# Side-chain replacements in an antibody Fv against a group II intron maturase-specific domain-containing protein

Target, the group II intron maturase-specific domain-containing protein of *Alteromonas mediterranea* (residues unprefixed): MFMNSELATNDIRRAIDAAIGRYHNNPIKLGATHVDGWGDHFKKLRGVWYRLCPLDGWVKARKFEVLYGDFKKL

Starting Fv (heavy chain H:, light chain L:, each numbered sequentially): VH: EVKLEESGGGLVQPGGSMKLSCVASGFTSHKIVINWVRQSPEKGLEWVAEIRLLKKGDVTYYAESVKGRFTISSDKSKRSVYLQMNNLRAEDTGIYFCSLLEYDPEYWGQGTLVTVSS VL: QAVVTQESALTTSPGETVTLTCRSSTGANLSDYIINWVQEKPDHLFTGLIGGTSNRMPGVPARFSGSLIGDKAALTITGAQTDDEAIYFCALLGKNTSVFGGGTKLTVL

A model of the two together, with the target as the first chain:
């Protein structure tokens, strides 16, 4: 387990994400086509990957996520 | 502050086995990739193996030179990543580092020496 | 398989600006990789300097900067200091494999 001083920040983020997800509980209806190996949802528009962010909507995916995320079709 | 510490190196004969450990702490993301990289005078820095700590199971990749002989694994309860090295050869001699990639930043441990010699 | 080429050695003086470069000699597209710079000092002390092409690691002095110039990644030291004498490696971190350059030995005289 790779969690220590990050617990408070990540726990707060996860709680916010869970609350927002409760109101938008079907990412496929929001346009998601893939999920990464860490559980985040993605779609591709005009050759660019976007991640579904609970607070900001669709944001451009980080290169780290595209290279390492192991995207699976939904 | 991200900290990495390798251990488990030492002297081993050709054909032998050895297990390296990397203990990691201080990172803030759940999206973690850890690599083993080795340094030798003959080859400089050489990427050896990668582990991605995914939610439904780890994903691993290996350099062609170690595939089938080395196995990278994790024990999340101990904040540890391991490199099991089997059928060791003289060319596996080097200083082995674990590195942690947290999005853009890359953090390095201080290394553990592996010497494969008869 | 990507092959990474760096200058083998460069010499500079305190206060000068020096640029180290990193490219694929096999023509691999750098956009397919995360590009990092790592400094090696005696005895085998590795410190990450630049992650993701241009992002300085925490604690790295502002004189270090990273960029892309054409088909090359570049590490620029603006106002070199004597303790910047070291070996500098670039890394191309890819989806299935990662590759390090041979390193540039920087001498500061």
């Amino acid at each position: 387990m790779f969690m220590n001083s990050e617990l408070a920040t990540n726990d707060i983020r996860r709680a916010i994400d869970a609350a927002i997800g409760r109101y938008h509980n079907n990412p496929i209806k929001l346009g998601a086509t893939h999920v990464d190996g860490w559980g985040d949802h993605f779609k591709k528009l005009r050759g660019v990957w976007y991640r579904l962010c609970p607070l900001d909507g669709w944001v451009k995916a980080r290169k780290f996520e595209v290279l390492y995320g192991d995207f699976k079709k939904l | 502050e991200v900290k990495l510490e390798e251990s488990g190196g030492g002297l081993v004969q050709p054909g032998g086995s050895m297990k390296l450990s990397c203990v990691a702490s201080g990172f803030t993301s759940h999206k973690i990739v850890i690599n083993w990289v080795r340094q030798s005078p003959e080859k400089g820095l050489e990427w050896v193996a990668e582990i991605r700590l995914l939610k439904k199971g780890d994903v691993t990749y290996y350099a062609e030179s170690v595939k089938g002989r080395f196995t990278i694994s994790s024990d999340k309860s101990k904040r540890s990543v391991y490199l099991q090295m089997n059928n060791l050869r003289a060319e596996d001699t080097g200083i082995y580092f674990c590195s942690l990639l947290e999005y853009d930043p890359e953090y390095w441990g201080q290394g553990t020496l592996v010497t494969v010699s008869s | 398989q990507a092959v990474v080429t760096q200058e083998s050695a460069l010499t500079t003086s305190p206060g000068e600006t020096v640029t180290l470069t990193c490219r694929s000699s096999t023509g691999a597209n750098l956009s397919d990789y995360i590009i990092n710079w790592v400094q090696e000092k005696p005895d085998h002390l590795f410190t990450g300097l630049i992650g993701g092409t241009s992002n300085r690691m925490p604690g790295v002095p502002a004189r270090f900067s990273g960029s892309l110039i054409g088909d090359k990644a570049a590490l620029t030291i603006t106002g070199a200091q004597t303790d910047d004498e070291a070996i500098y490696f670039c890394a191309l971190l890819g989806k299935n494999t990662s590759v390090f350059g041979g390193g540039t030995k920087l001498t500061v005289l």

All structures and binding outcomes below are computed predictions, with no measured affinities behind them.

## 1. H:Lys31His and H:Tyr103Asp

The design combining H:Lys31His and H:Tyr103Asp was predicted to bind more loosely than the running best, here the starting Fv. In CDR-H1, histidine still lay against Trp38 and Phe64 but lost the lysine's salt bridges to Asp36, Asp40 and Glu65. In CDR-H3, aspartate paired with Arg62 but gave up the tyrosine's packing on Phe64 and Glu65. The new ion pair apparently did not repay these losses.

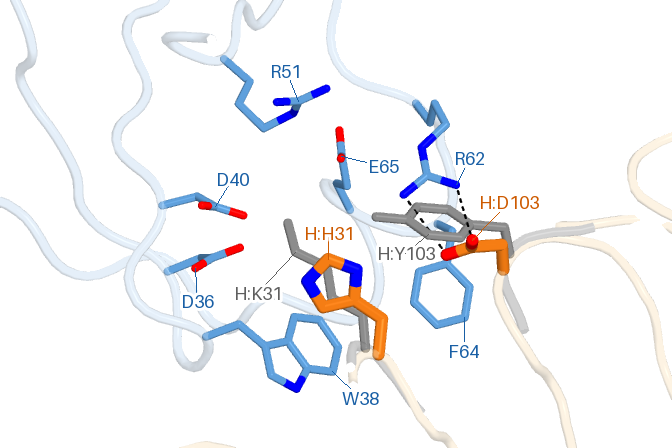
H:Lys31His and H:Tyr103Asp near Asp36, Asp40, Arg62, Phe64 and Glu65, with old side chains gray, new ones orange and target residues blue. These views use one predicted model apiece and draw its polar contacts as dashes; the discussion ignores those that don't recur across predictions.

## 2. H:Val33Ile and H:Asp104Gly

The affinity of the H:Val33Ile, H:Asp104Gly variant was estimated to be lower than that of the running best. The larger isoleucine in CDR-H1 added Trp38 to its contacts with Phe64 and Tyr68. Glycine in CDR-H3, however, removed the salt bridge to Arg62, and H:Lys31 lost contact with Phe64. The missing charge may have outweighed the added packing.

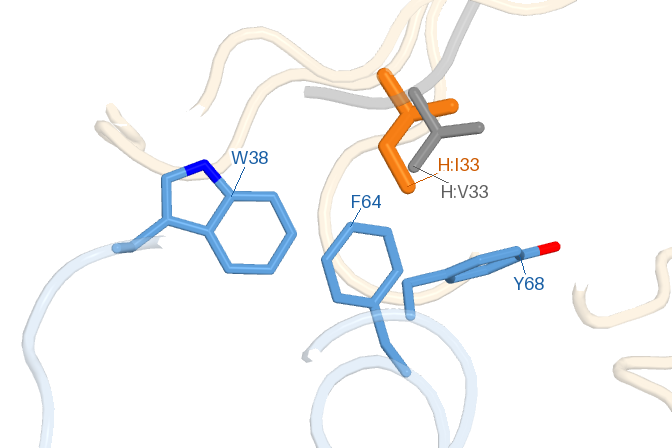
H:Val33Ile beside Trp38, Phe64 and Tyr68.

## 3. H:Gly26His, H:Lys31Ser, L:Leu30Ile and L:Leu93Ile

With H:Gly26His, H:Lys31Ser, L:Leu30Ile and L:Leu93Ile, predicted association deteriorated sharply, and the complex could not be modelled reliably. H:Gly26 had made no lasting contact, and the light-chain leucines had only grazed the target. The likeliest cause was therefore the short, neutral serine, which could not replace the lysine among the target's carboxylates, although its effect was not isolated.

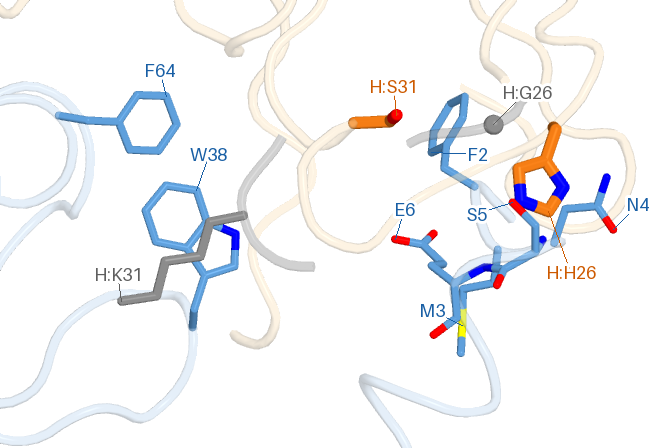
H:Lys31Ser and H:Gly26His, superposed on the earlier pose, with target residues 2–6, Trp38 and Phe64.

## 4. H:Arg52Lys, H:Leu54Val, H:Leu101Gly and H:Asp104Gly

Together, H:Arg52Lys, H:Leu54Val, H:Leu101Gly and H:Asp104Gly greatly weakened predicted binding and left no dependable pose. In CDR-H2, the arginine had rested on Tyr68 and the leucine on Gly37 and Trp38. The glycines stripped CDR-H3 of side chains that had covered Phe64 and Tyr68 and paired with Arg62, and may also have loosened that loop.

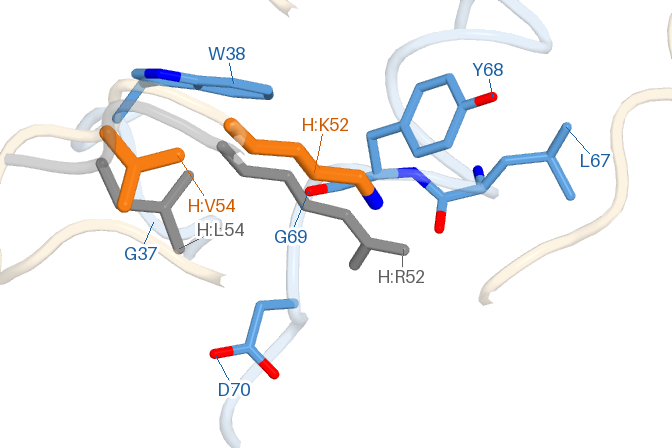
H:Leu54Val and H:Arg52Lys, superposed on the earlier pose, near Gly37, Trp38, Tyr68 and Asp70.

## 5. H:Leu101Thr, H:Tyr103Arg, L:Ser31Gln and L:Gly94Gln

Modelled binding of the variant carrying H:Leu101Thr, H:Tyr103Arg, L:Ser31Gln and L:Gly94Gln was much weaker than that of the running best, and its placement was uncertain. Threonine offered less nonpolar surface where leucine had met Phe64 and Tyr68, while arginine put a positive charge where tyrosine had lain against Arg62. The glutamines added bulk near Lys63 and Tyr68. Any of these could have contributed.

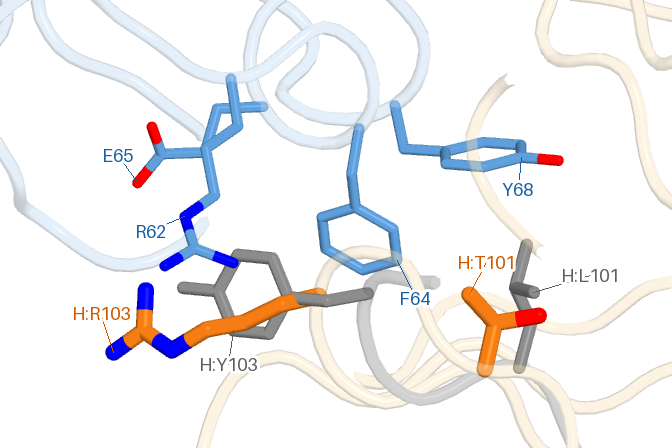
H:Tyr103Arg and H:Leu101Thr with Arg62, Phe64, Glu65 and Tyr68.

## 6. H:Leu53Pro and H:Leu54Gly

The H:Leu53Pro, H:Leu54Gly variant was built from the running best and was predicted to be by far the weaker binder, with no trustworthy pose. H:Leu53 had made a backbone hydrogen bond to Trp38, while H:Leu54 had packed against Gly37 and Trp38. Glycine left no side chain to cover this target loop, which may have mattered more than the proline.

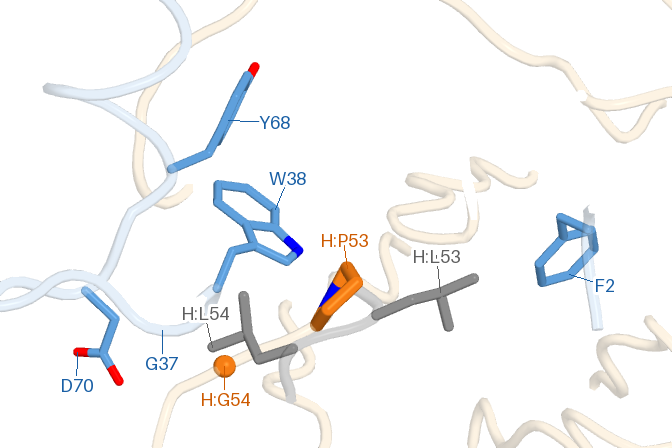
H:Leu54Gly and H:Leu53Pro, superposed on the earlier pose, near Gly37, Trp38, Tyr68 and Asp70.

## 7. H:His30Arg and H:Leu53Gln

Evaluating H:His30Arg with H:Leu53Gln gave a binder predicted to be tighter than the running best. Where histidine had simply leaned on Trp38, arginine made a backbone hydrogen bond to it and a salt bridge to Asp40. Glutamine preserved the backbone bond at H:53. The pose also shifted, letting H:Arg52 touch Trp38, hydrogen-bond to the Tyr68 backbone and pair with Asp70. Better charge complementarity plausibly explained the gain, and both replacements were carried forward.

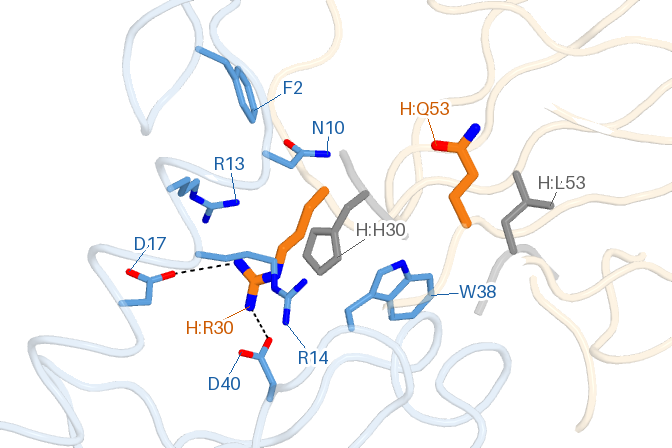
H:His30Arg and H:Leu53Gln with Asn10, Arg13, Arg14, Asp17, Trp38 and Asp40.

## 8. H:Ile32Val and H:Glu106His

The affinity of the H:Ile32Val, H:Glu106His variant was estimated to fall below that of the running best. H:32 only brushed the target, and H:106 had no persistent contact before or after. Yet the pose moved: H:Arg30 lost its bond to Trp38, and H:Arg52 lost its Trp38 contact and its bond to Tyr68, despite new packing by H:Val33 and H:Glu102. The effect was probably indirect, perhaps through loop shape.

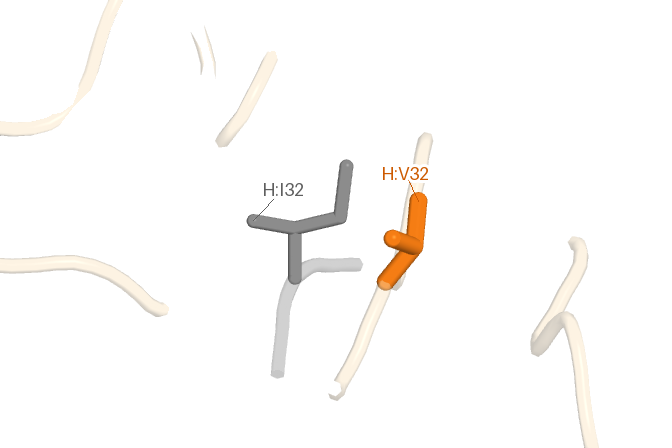
H:Ile32Val, with the old binder superposed on the new pose and no target residue near enough to draw.

## 9. H:Val59Asp and H:Tyr103Leu

With H:Val59Asp and H:Tyr103Leu, modelled association deteriorated severely. The new CDR-H2 aspartate lay close to the like-charged Asp70, and H:Arg52 lost its salt bridge there, along with its Trp38 contact and its bond to Tyr68. Leucine retained Phe64 but, unlike the broad tyrosine ring, did not span Arg62 and Glu65. Repulsion and reduced packing may both have counted.

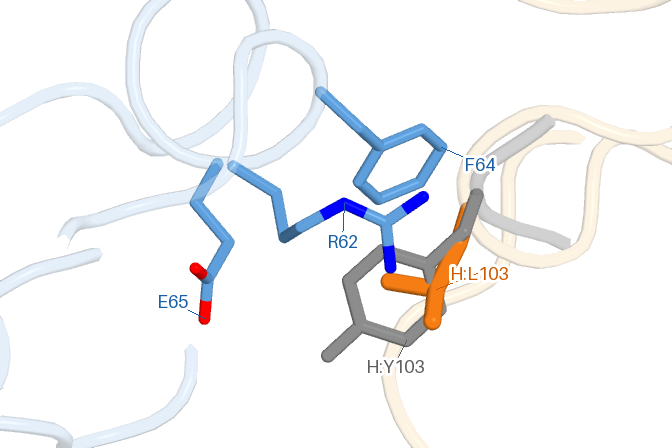
H:Tyr103Leu beside Arg62, Phe64 and Glu65.

## 10. H:Arg52His and L:Leu93Val

H:Arg52His with L:Leu93Val markedly weakened predicted binding. Histidine kept the contacts with Tyr68, but left Trp38 and offered Asp70 a hydrogen bond in place of a salt bridge. The CDR-L3 valine settled against Tyr68, while L:Gly94 lost its backbone bond to that residue, L:Lys95 left Leu67 and H:Leu101 left Phe64. These losses suggested a poorer fit of both chains along the target helix.

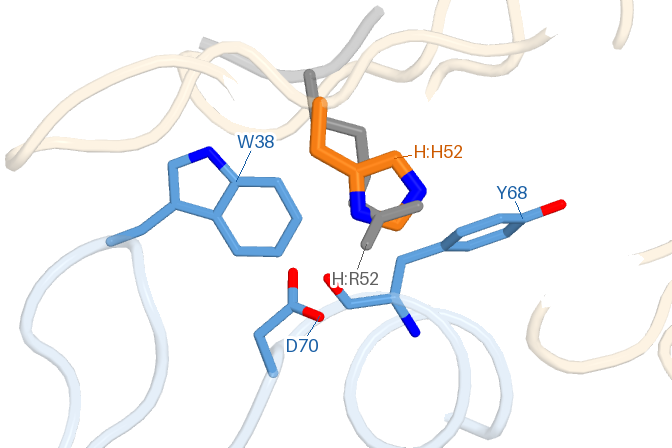
H:Arg52His with Trp38, Tyr68 and Asp70.

## 11. H:Arg30Tyr and H:Lys55Thr

Computed binding of the H:Arg30Tyr, H:Lys55Thr variant was weaker than that of the running best. Tyrosine kept the backbone bond to Trp38 and packed against it, but reduced the Asp40 salt bridge to a hydrogen bond. Threonine in CDR-H2 retained the main-chain bond to Gly37 and also touched Trp38. Extra packing seemingly could not compensate for removing positive charge near this acidic surface.

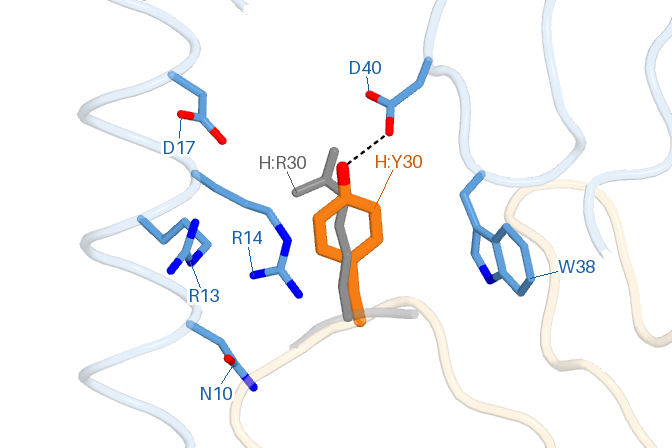
H:Arg30Tyr with Asn10, Arg13, Arg14, Asp17, Trp38 and Asp40.

## 12. H:Arg52Tyr and H:Leu54Gln

Built from the running best, the H:Arg52Tyr, H:Leu54Gln variant was predicted to be the stronger binder. Tyrosine maintained packing on Trp38 and Tyr68 but surrendered the arginine's polar contacts. Glutamine still covered Gly37 and Trp38, and its amide, unlike leucine, could hydrogen-bond to the Tyr68 backbone and Asp70. H:54 thus appeared to take over the polar role of H:52, and both replacements were retained.

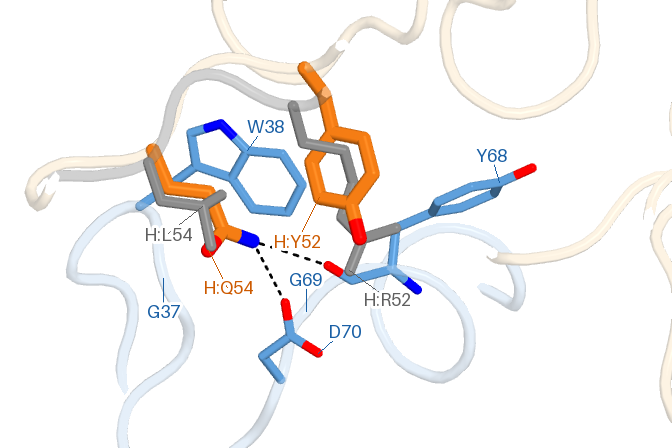
H:Leu54Gln and H:Arg52Tyr among Gly37, Trp38, Tyr68, Gly69 and Asp70.

## 13. H:Tyr52Asn and H:Lys56Asp

H:Tyr52Asn was evaluated with H:Lys56Asp, giving a binder predicted to be far looser than the running best. The small asparagine touched Trp38 and bonded to the Tyr68 backbone but no longer packed against that residue. L:Gly94 and L:Lys95 also lost their hold on Tyr68. Aspartate removed a like-charge approach to Lys72 without forming a stable contact. The loss of bulk at H:52 was the more plausible cause.

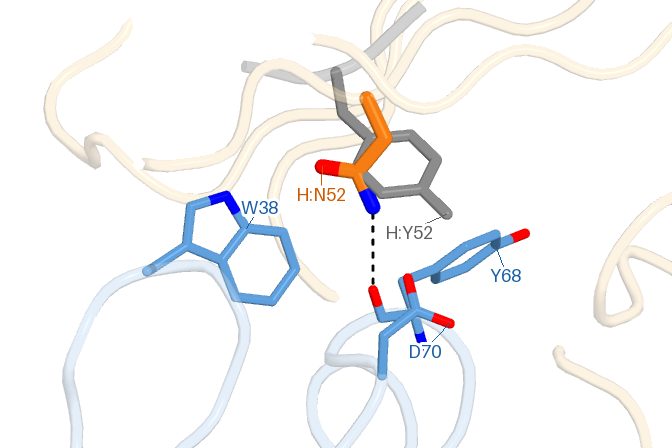
H:Tyr52Asn beside Trp38, Tyr68 and Asp70.

## 14. H:Tyr52Arg, H:Gln53Pro, H:Tyr103Phe and H:Pro105Tyr

The affinity of the variant with H:Tyr52Arg, H:Gln53Pro, H:Tyr103Phe and H:Pro105Tyr was estimated to exceed that of the running best. Arginine gave up Trp38 but restored its salt bridge to Asp70, now alongside H:Gln54, while L:Lys95 lost its own bridge there. Proline kept the backbone bond to Trp38, so it was not inherently disruptive in design 6. Phenylalanine matched the tyrosine's packing, suggesting that the hydroxyl was dispensable, and H:Tyr105 made no steady contact. All four were carried forward, though none could be credited individually.

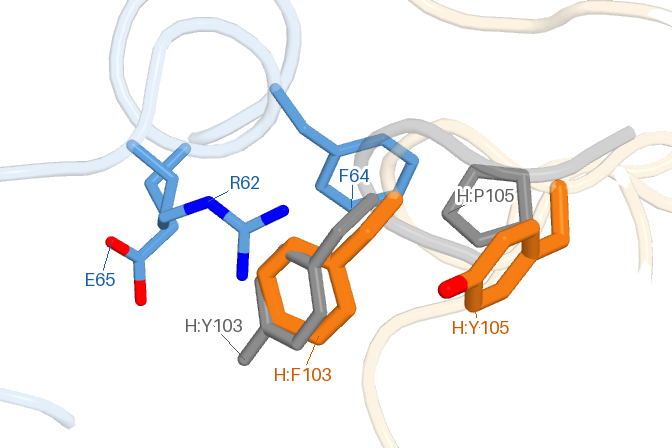
H:Tyr103Phe and H:Pro105Tyr with Arg62, Phe64 and Glu65.

## 15. H:Gln54Lys and H:Phe103Trp

With H:Gln54Lys and H:Phe103Trp, predicted association held about level. Lysine preserved the contacts with Gly37, Trp38 and the Tyr68 backbone, added a bond to the Gly69 backbone and formed a salt bridge to Asp70. Tryptophan covered the same residues as phenylalanine. The added contacts brought no evident benefit, perhaps because H:Arg52 already paired with Asp70, and the running best stood.

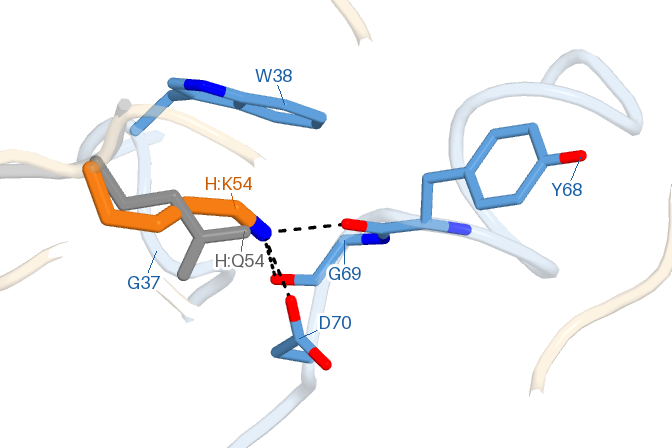
H:Gln54Lys among Gly37, Trp38, Tyr68, Gly69 and Asp70.

## 16. H:Arg30Ile and H:Lys31His

H:Arg30Ile with H:Lys31His weakened predicted binding. Both new side chains packed against Trp38, and histidine also touched Phe64 and hydrogen-bonded to Asp40. However, the CDR-H1 salt bridges to Asp36, Asp40 and Glu65 disappeared, as did that between H:Asp104 and Arg62. As in designs 1 and 11, neutral contacts seemed a poor substitute for charge here.

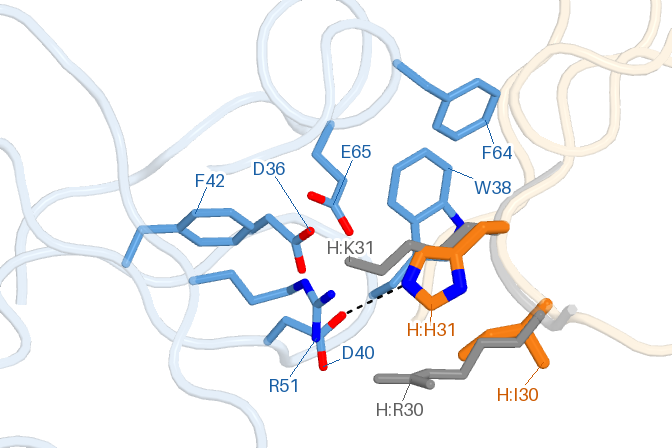
H:Lys31His and H:Arg30Ile near Asp36, Trp38, Asp40, Phe64 and Glu65.

## The final design and the target's preferences

Design 14 was the best overall, with a confidently modelled interface and far stronger predicted binding than the starting Fv. Its net replacements were H:His30Arg, H:Leu53Pro, H:Leu54Gln, H:Tyr103Phe and H:Pro105Tyr.

Final sequence: VH: EVKLEESGGGLVQPGGSMKLSCVASGFTSRKIVINWVRQSPEKGLEWVAEIRPQKKGDVTYYAESVKGRFTISSDKSKRSVYLQMNNLRAEDTGIYFCSLLEFDYEYWGQGTLVTVSS VL: QAVVTQESALTTSPGETVTLTCRSSTGANLSDYIINWVQEKPDHLFTGLIGGTSNRMPGVPARFSGSLIGDKAALTITGAQTDDEAIYFCALLGKNTSVFGGGTKLTVL

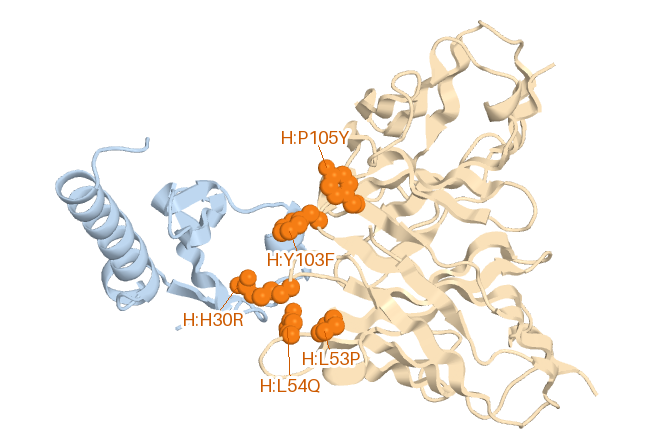
The final complex, with the target pale blue, the binder pale orange and side chains that differ from the start as orange spheres.

Because replacements were always combined, these preferences are inferences. The predictions favored long cationic side chains at H:30 and H:31, facing Asp36, Asp40 and Glu65. Around Trp38, Tyr68 and Asp70, they favored arginine or tyrosine at H:52, with a long hydrogen-bond donor, glutamine or lysine, at H:54. H:53 bonded through its backbone and accepted leucine, glutamine or proline.

Along the helix bearing Phe64 and Tyr68, the favored design kept nonpolar H:Val33 and H:Leu101, an aromatic ring at H:103, and H:Asp104 opposite Arg62. Its light chain contributed packing from L:Ile34 and L:Lys95 and backbone bonds to Lys63 and Tyr68.

The predictions argued against neutralizing H:30, H:31 or H:104, shrinking H:52, H:54 or H:101, removing the ring at H:103, and placing an acidic side chain beside Asp70.